# Fitting a minibinder to a Bacteroidota sugar phosphate isomerase/epimerase

The starting design was an 81-residue helical minibinder, with its first helix and the following loop lying across loops and helices of a Bacteroidota sugar phosphate isomerase/epimerase. All structures and binding effects here came from computation, and none was measured.

Target sequence: MKIKNRREFIKTTSLGVLGAALLSKYGMSACASPQAPAAIKSGIGIQLYTIRDAMSQDVPGTLKKVADIGYQYLELAGYNNGQFYGYSPAEFKKLVGDLGMEIISSHTGVEVKGVDTSNVDIMAEAHAELGVKYCVQPWLVEERRVSADSYRQFVEELNIIGDVFKRYGIRFAYHNHDFEFFEVDGLIPYTDIFLKEGNPDLLTFELDHYWVARAGFNSVDLMKQFPGRFELWHIKDMEDSEDQFFAPVGEGIIDYKAIMEVADVAGMKYFFVEQDATRDGRAMEAIETSFKNMQNKILI

Starting binder: MMTPEEEAKVRKAKSTLIIALERAFPLHQPSPLERARIADLLYDYHVALGGDPGLTKEELREKVASYTDADFEELRRLVQQ

A model of the two together, with the target as the first chain:
């Protein structure tokens, strides 16, 4: 680590105020000549959170790079007040479609207090105009993880939200982390509450294999135990390290070939490459590595 | 120049902080308990870097308790540089 970067980090986070506007210094040069992305159907999706820094700097240019790599399907992480990454639903749909990609799914979360249903119809309308197949509840606030009854209440709210989305032709999913596997009141919330009390007609699951592995659970065993319940997957890999950091897909220890063998049992319809962080900040290179490994090592 | 052992401590403290920030995903306000954990991990990372945080652990907890969404997004970006 360079000494200059360490000193700046310490000053910014310990002594200074973080609220200052951060100016991007990256250029807007996005342009490689396109390689006819409409002629290649990979079946490989990406969760755009992976490249959130690039998306914040240049939405059209970043999406073009994603398409040029060969990704076919998108999961969004940029819904805000009826817009997607600052675009109207129609504008964003056209932007993505002109690049030969399809928007499958959207993480709905800007909620700060668990599930708030007050704007569900407004959100569902915007997503229906966008044309997504799925909306995903990505997270549960920690204050609601304190008892089995708190988890049950949350899952009932997810069923209610799923019913709202169903009226718009949108399937509703929950995306796990590791904490749903931590024992509460003698139960494992994910297996004993979410999967048992989530109504299959109203709620499906986006299984994040990294967080399952981090919790010490086996994804293949889960998918066999609850067949048909995991229509979406996050394909996120784990570094072979003591801290179990993130890795580009195919560069870590998670056996995605074995996981893919049970896709039909799980009910998998779509999957999305994701990586929450890189050790070197090179997320755009990481998604290219992940795509190549999906295509050349995992899906063969 | 850091020894291999010092580099390992920095790397672990950094990744532990990053993972805690990503566990608080998605873009939601971290809870008071998560804020306290993030503050403690941020303090530990400062110490591992060999810097003077300029604050006690408790003072850093108070600052992180008041962080906005923009503050947490900036922290996520900075820690990965």

In helix 1, the binder's Ser15 hydrogen-bonded to target Asp243, while Ile18 and Ile19 covered a largely aromatic patch formed by target Trp211, Phe245 and Phe246. The binder's loop reached target Tyr49 and Trp139. In helix 2, its Glu34 and Arg37 formed salt bridges with target Arg145 and Glu142, respectively. Each step was made on the current lead, the best design up to that point.

## Helix 4 and the periphery

Step 1 put threonine in place of the binder's Val79, a helix 4 residue with no steady target contact. The predicted call for this mutation was flat binding. Thr79 found no partner either, so its hydroxyl apparently had little to offer. The pose shifted, and binder Ile19 left target Trp211.

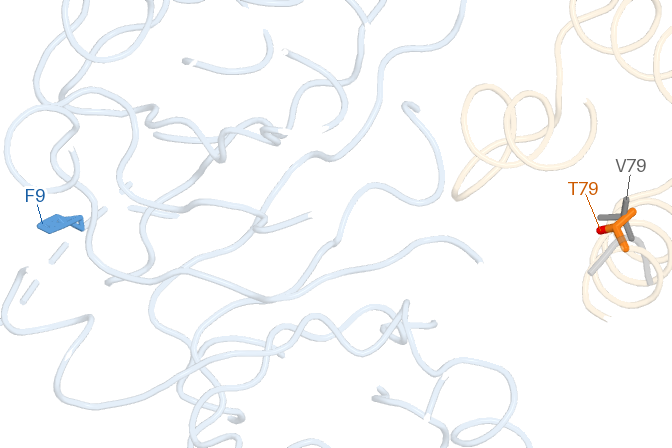
Threonine in place of Val79, shown with target Phe9, with the old side chain gray, the new one orange and target residues blue. Throughout, dashed lines are the polar contacts of just the one model drawn; a bond that most other predictions lack is treated as absent in the text.

Step 2 tried leucine in place of Tyr67, a binder loop residue also out of contact. Modelled binding held steady against the current lead. The pose moved, but leucine stayed clear of the target, suggesting that the interface did not need the ring.

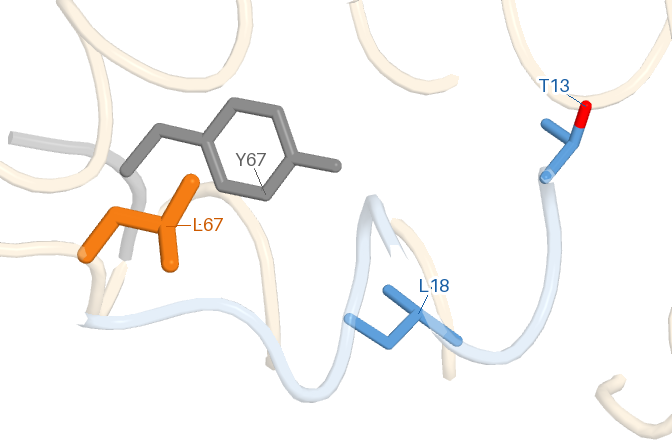
Leucine in place of Tyr67, with target Thr13 and Leu18.

Step 3 placed leucine at the binder's His46, in helix 2, which had no regular partner. Given this mutation, the binder was expected to bind no differently. Despite a shifted pose, the more hydrophobic side chain found nothing to settle against.

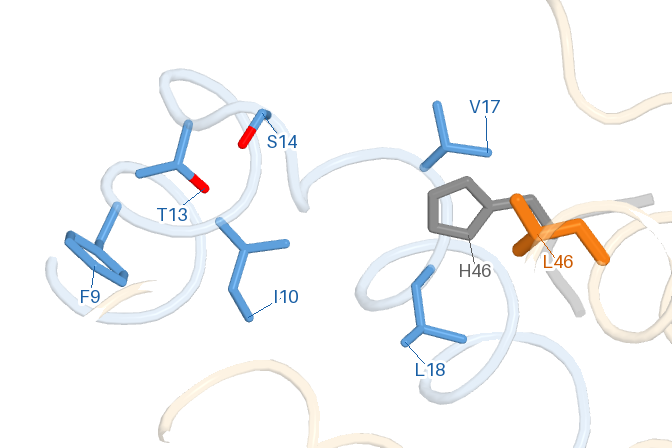
Leucine in place of His46, with target Phe9, Ile10, Thr13 and Ser14.

Step 4 put glutamine in place of the binder's Arg77, which rested against target Asp53 from helix 4. Here the prediction was weaker binding. The complex could not be modelled reliably, leaving no new contacts to inspect. Losing a positive charge beside an aspartate was a plausible cause, although the original contact was not a salt bridge.

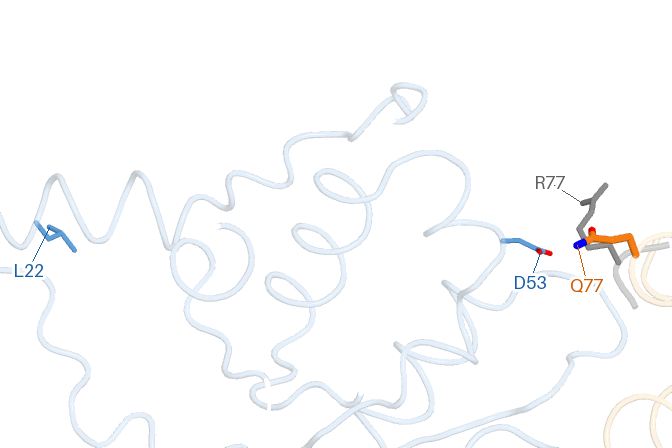
Glutamine in place of Arg77, with target Leu22 and Asp53.

Step 5 combined methionine in place of His28, alanine in place of Pro53 and isoleucine in place of Leu78. Of these binder residues, only His28 in the loop engaged the target, at Trp139. Computed binding stayed about level. Met28 kept that contact, as a flexible nonpolar chain can against an indole ring. Ala53 touched nothing, and Ile78 in helix 4 reached target Phe9.

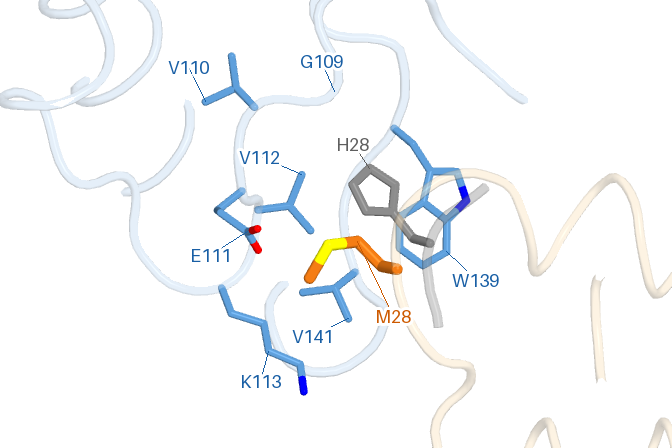
Methionine in place of His28, with target residues including Trp139 and Val141.

Step 6 used alanine in place of the binder's Glu74, a helix 4 residue without a steady contact. This mutation would likely leave binding unchanged. Ala74 met target Leu18 and binder Leu49 met target Phe9, but binder Glu73 came near the like-charged target Asp53. These effects may have cancelled, or each been too small to matter.

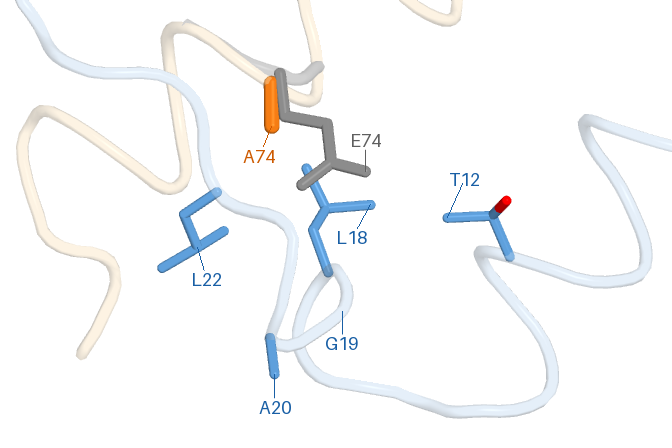
Alanine in place of Glu74, with target Thr12, Leu18 and Leu22.

Step 7 brought methionine in place of the binder's Leu49, in helix 2 and free of the target. The predicted call was flat. In a shifted pose, the longer chain reached target Thr13, a contact that seemed to be worth little. The starting design remained the current lead.

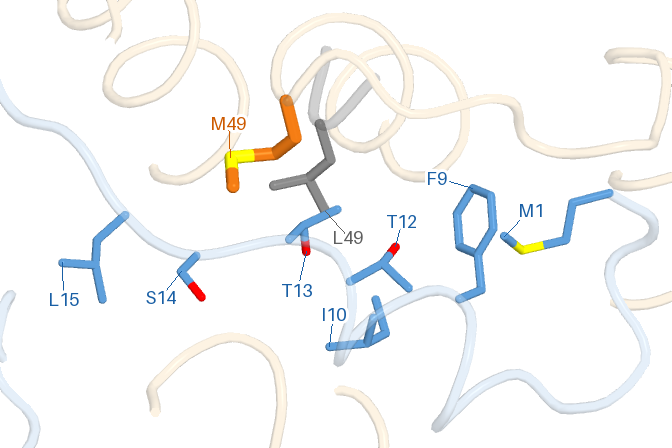
Methionine in place of Leu49, with target Phe9, Ile10 and Thr13.

## The loop after helix 1

Step 8 put aspartate in place of the binder's Glu22. This loop glutamate hydrogen-bonded to target Tyr49, formed a salt bridge with Arg52, and lay against Phe246 and the like-charged Asp276. Predicted binding improved over the current lead, and the mutation was carried forward.

Asp22 kept the Tyr49 hydrogen bond and added a backbone-mediated one, while giving up Arg52 and Phe246. It remained beside Asp276, so relief of repulsion was not an obvious explanation. As the pose shifted, binder Ser31 and Leu33 gained hydrogen bonds to target Glu143, the latter through backbone. Helix 1 lost contacts with target Arg214, Glu242 and Arg279. The shorter side chain may have let the binder seat itself better overall, even at the cost of salt bridges.

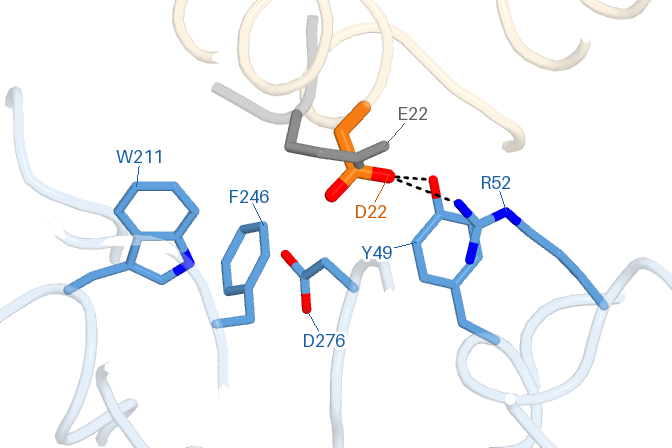
Aspartate in place of Glu22, with target Tyr49, Arg52, Phe246 and Asp276.

Step 9 gave the binder glutamine in place of Ser15, methionine in place of Asp22 and glutamate in place of Arg77. Ser15 had hydrogen-bonded to target Asp243 and Asp22 to target Tyr49, while Arg77 now only grazed target Ser56. This combination would likely bind far worse, and no trustworthy binding geometry emerged. Glutamine might have crowded the serine's site, methionine could not replace a carboxylate's hydrogen bonding, and position 77 again lost its positive charge. The blame could not be divided among them.

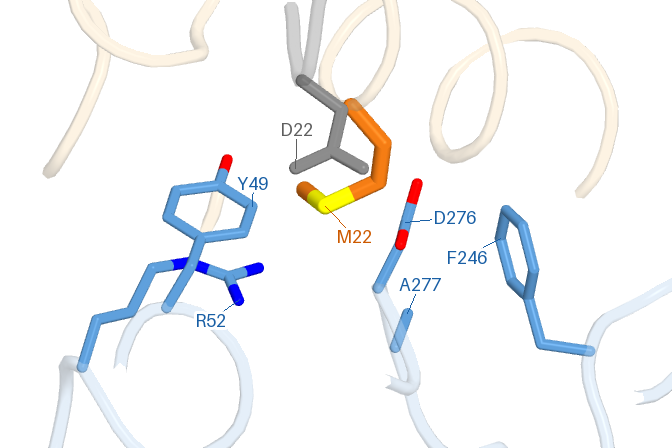
Methionine in place of Asp22, with target Tyr49, Arg52 and Asp276.

Step 10 introduced asparagine in place of Arg23, histidine in place of Tyr45 and serine in place of Asp52. The binder's Arg23 had lain against target Trp139 and His177, its helix 2 Tyr45 against Phe9, and its loop Asp52 had brushed Ile10. The predicted call was sharply down, with the binder's placement left uncertain. Asparagine may have been too short to cover Trp139, but either accompanying mutation could have been responsible instead.

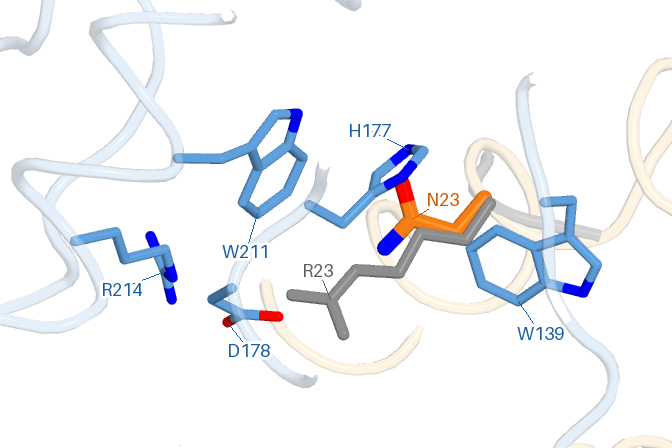
Asparagine in place of Arg23, laid onto the earlier design's pose, with target Trp139, His177 and Asp178.

Step 11 brought glutamine in place of Arg23, asparagine in place of Ala24 and aspartate in place of Glu73. In the binder's loop, Arg23 contacted target Trp139 and His177, and Ala24 just reached Trp139. Glu73 in helix 4 had no steady partner. Modelled binding rose above the current lead, and all three mutations were kept.

Gln23 stayed on Trp139, Asn24 settled against target Pro138, and Asp73 remained unengaged. The pose shifted, parting binder Pro26 from target Tyr49, and binder Arg76 from both an attraction to target Asp53 and a repulsion from Arg52. Neutral amides may have suited these ring surfaces, though no single mutation could be credited. Position 23 evidently did not require a positive charge in this setting.

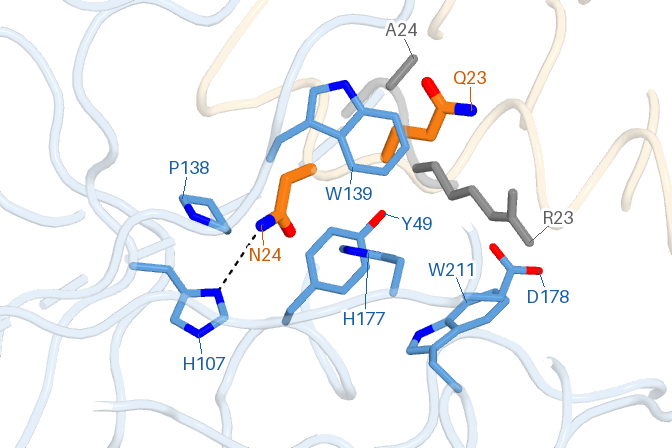
Glutamine in place of Arg23 and asparagine in place of Ala24, with target His107, Pro138, Trp139 and His177.

## Helices 2 and 4

Step 12 put glutamate in place of the binder's Ala70, a helix 4 residue off the interface. The binder was expected to bind much as before, and Glu70 found no partner. The shifted pose added contacts from binder Lys12, Asp22 and Asn24 to target Asp243, Tyr49 and Trp139, respectively, to no evident benefit.

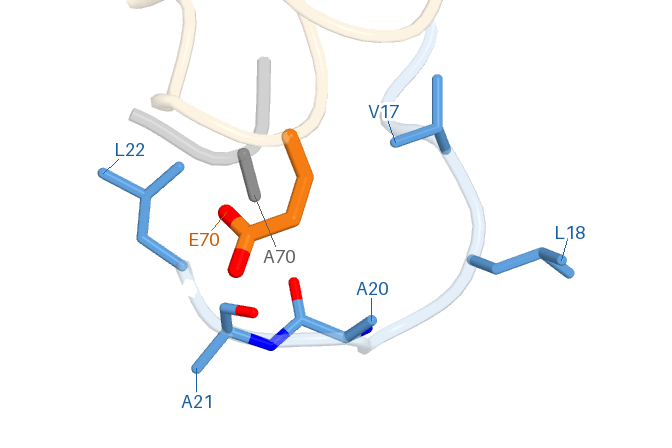
Glutamate in place of Ala70, with target Val17, Leu18 and Leu22.

Step 13 returned to the binder's Val79, still out of contact, with phenylalanine. The predicted call was again flat. The ring stayed unengaged, although the pose moved and the binder's loop gained contacts with target Tyr49 and Trp139. With both threonine and phenylalanine tolerated, this position seemed to matter little.

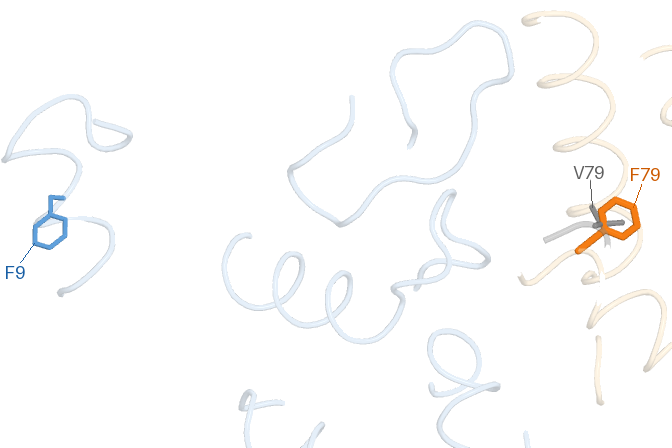
Phenylalanine in place of Val79, with target Phe9.

Step 14 tried isoleucine in place of the binder's Leu49, which had no steady partner in the current lead. Computed binding held level, as it had with methionine. Ile49 made no contact, while a change of pose brought binder Pro26 onto target Tyr49 and binder Leu27 onto target Thr108. The position appeared indifferent among these nonpolar side chains.

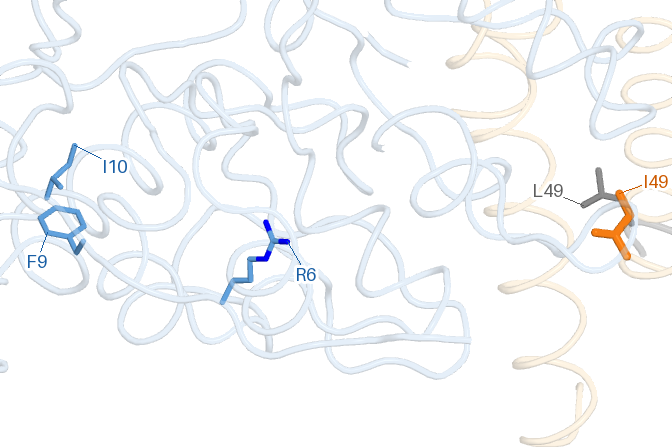
Isoleucine in place of Leu49, with target Arg6, Phe9 and Ile10.

Step 15 used glutamate in place of the binder's Pro32, which skimmed target Glu143 at the start of helix 2. This variant would likely bind no differently. Glu32 made a backbone hydrogen bond to Glu143, plausibly using the amide hydrogen that proline lacks, and binder Gln80 bonded to the backbone of target Thr278 as the pose shifted. Placing another acid near Glu143 may have offset those gains.

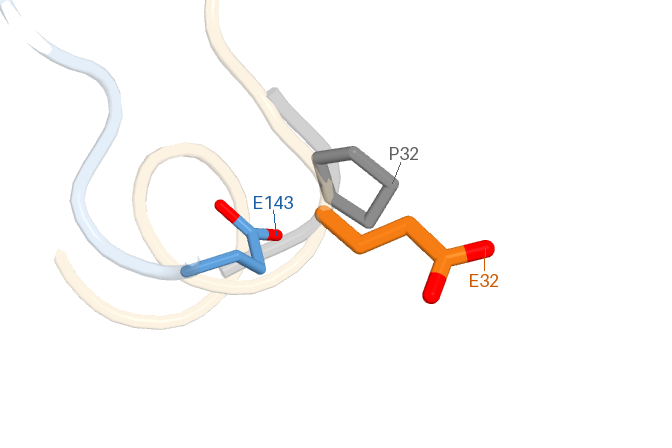
Glutamate in place of Pro32, with target Glu143.

Step 16 put asparagine in place of the binder's Leu41, a helix 2 residue with no steady target contact. The predicted call was up, and the mutation was kept. Asn41 did not touch the target either. The pose shifted, binder His28 gained a hydrogen bond to target Trp139, and binder Ser31 left target Val141. The effect was presumably indirect, perhaps through how helix 2 supported the loop, but the contacts did not settle it.

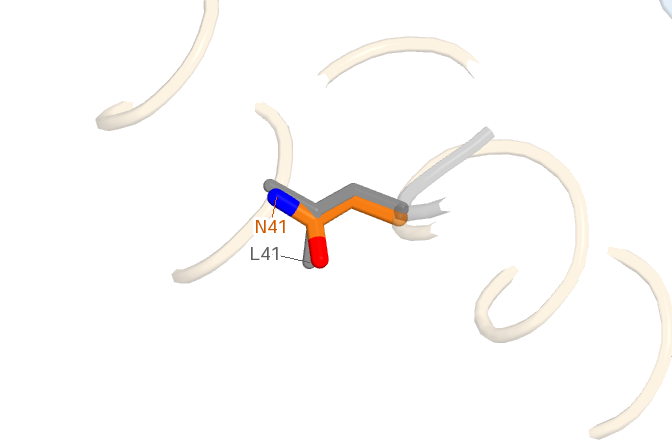
Asparagine in place of Leu41, with no target residue close enough to draw.

## The whole complex

The best design was the one from step 16, carrying Asp22, Gln23, Asn24, Asn41 and Asp73. It was predicted to bind far better than the starting design, with a confidently modelled interface.

Final binder: MMTPEEEAKVRKAKSTLIIALDQNFPLHQPSPLERARIADNLYDYHVALGGDPGLTKEELREKVASYTDADFDELRRLVQQ

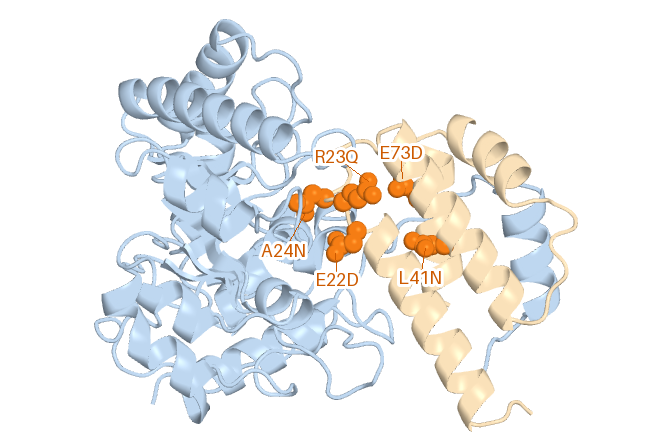
The final complex, with the target pale blue, the binder pale orange and the side chains that differ from the start as orange spheres.

## What this target wants

The predictions favored an interface carried by helix 1, the following loop and the start of helix 2. In helix 1, that meant a small hydrogen-bonding residue at binder position 15 for target Asp243, and nonpolar side chains at 18 and 19 for target Phe245, Trp211 and Phe246. These preferences were read from contacts, since none was tested alone.

In the loop, aspartate was favored over glutamate at binder position 22, facing target Tyr49. Neutral amides at 23 and 24 suited target Trp139 and Pro138, as part of a combined change. Binder Leu27 lay against target Ala77 and His107, and His28 hydrogen-bonded to target Trp139. Further along, binder Ser31 and Leu33 held target Glu143, while an acid at 34 and a base at 37 matched target Arg145 and Glu142. Asparagine was favored over leucine at binder position 41, despite making no contact.

The predictions argued against glutamine in place of binder Arg77, and against the combinations containing Met22 or Asn23, where the culprit stayed unknown. They gave no reward for extra peripheral contacts with target Phe9, Thr13 or Leu18. The favored route was to refine the seating around target Tyr49 and the Pro138 to Arg145 loop, even when a salt bridge was lost along the way.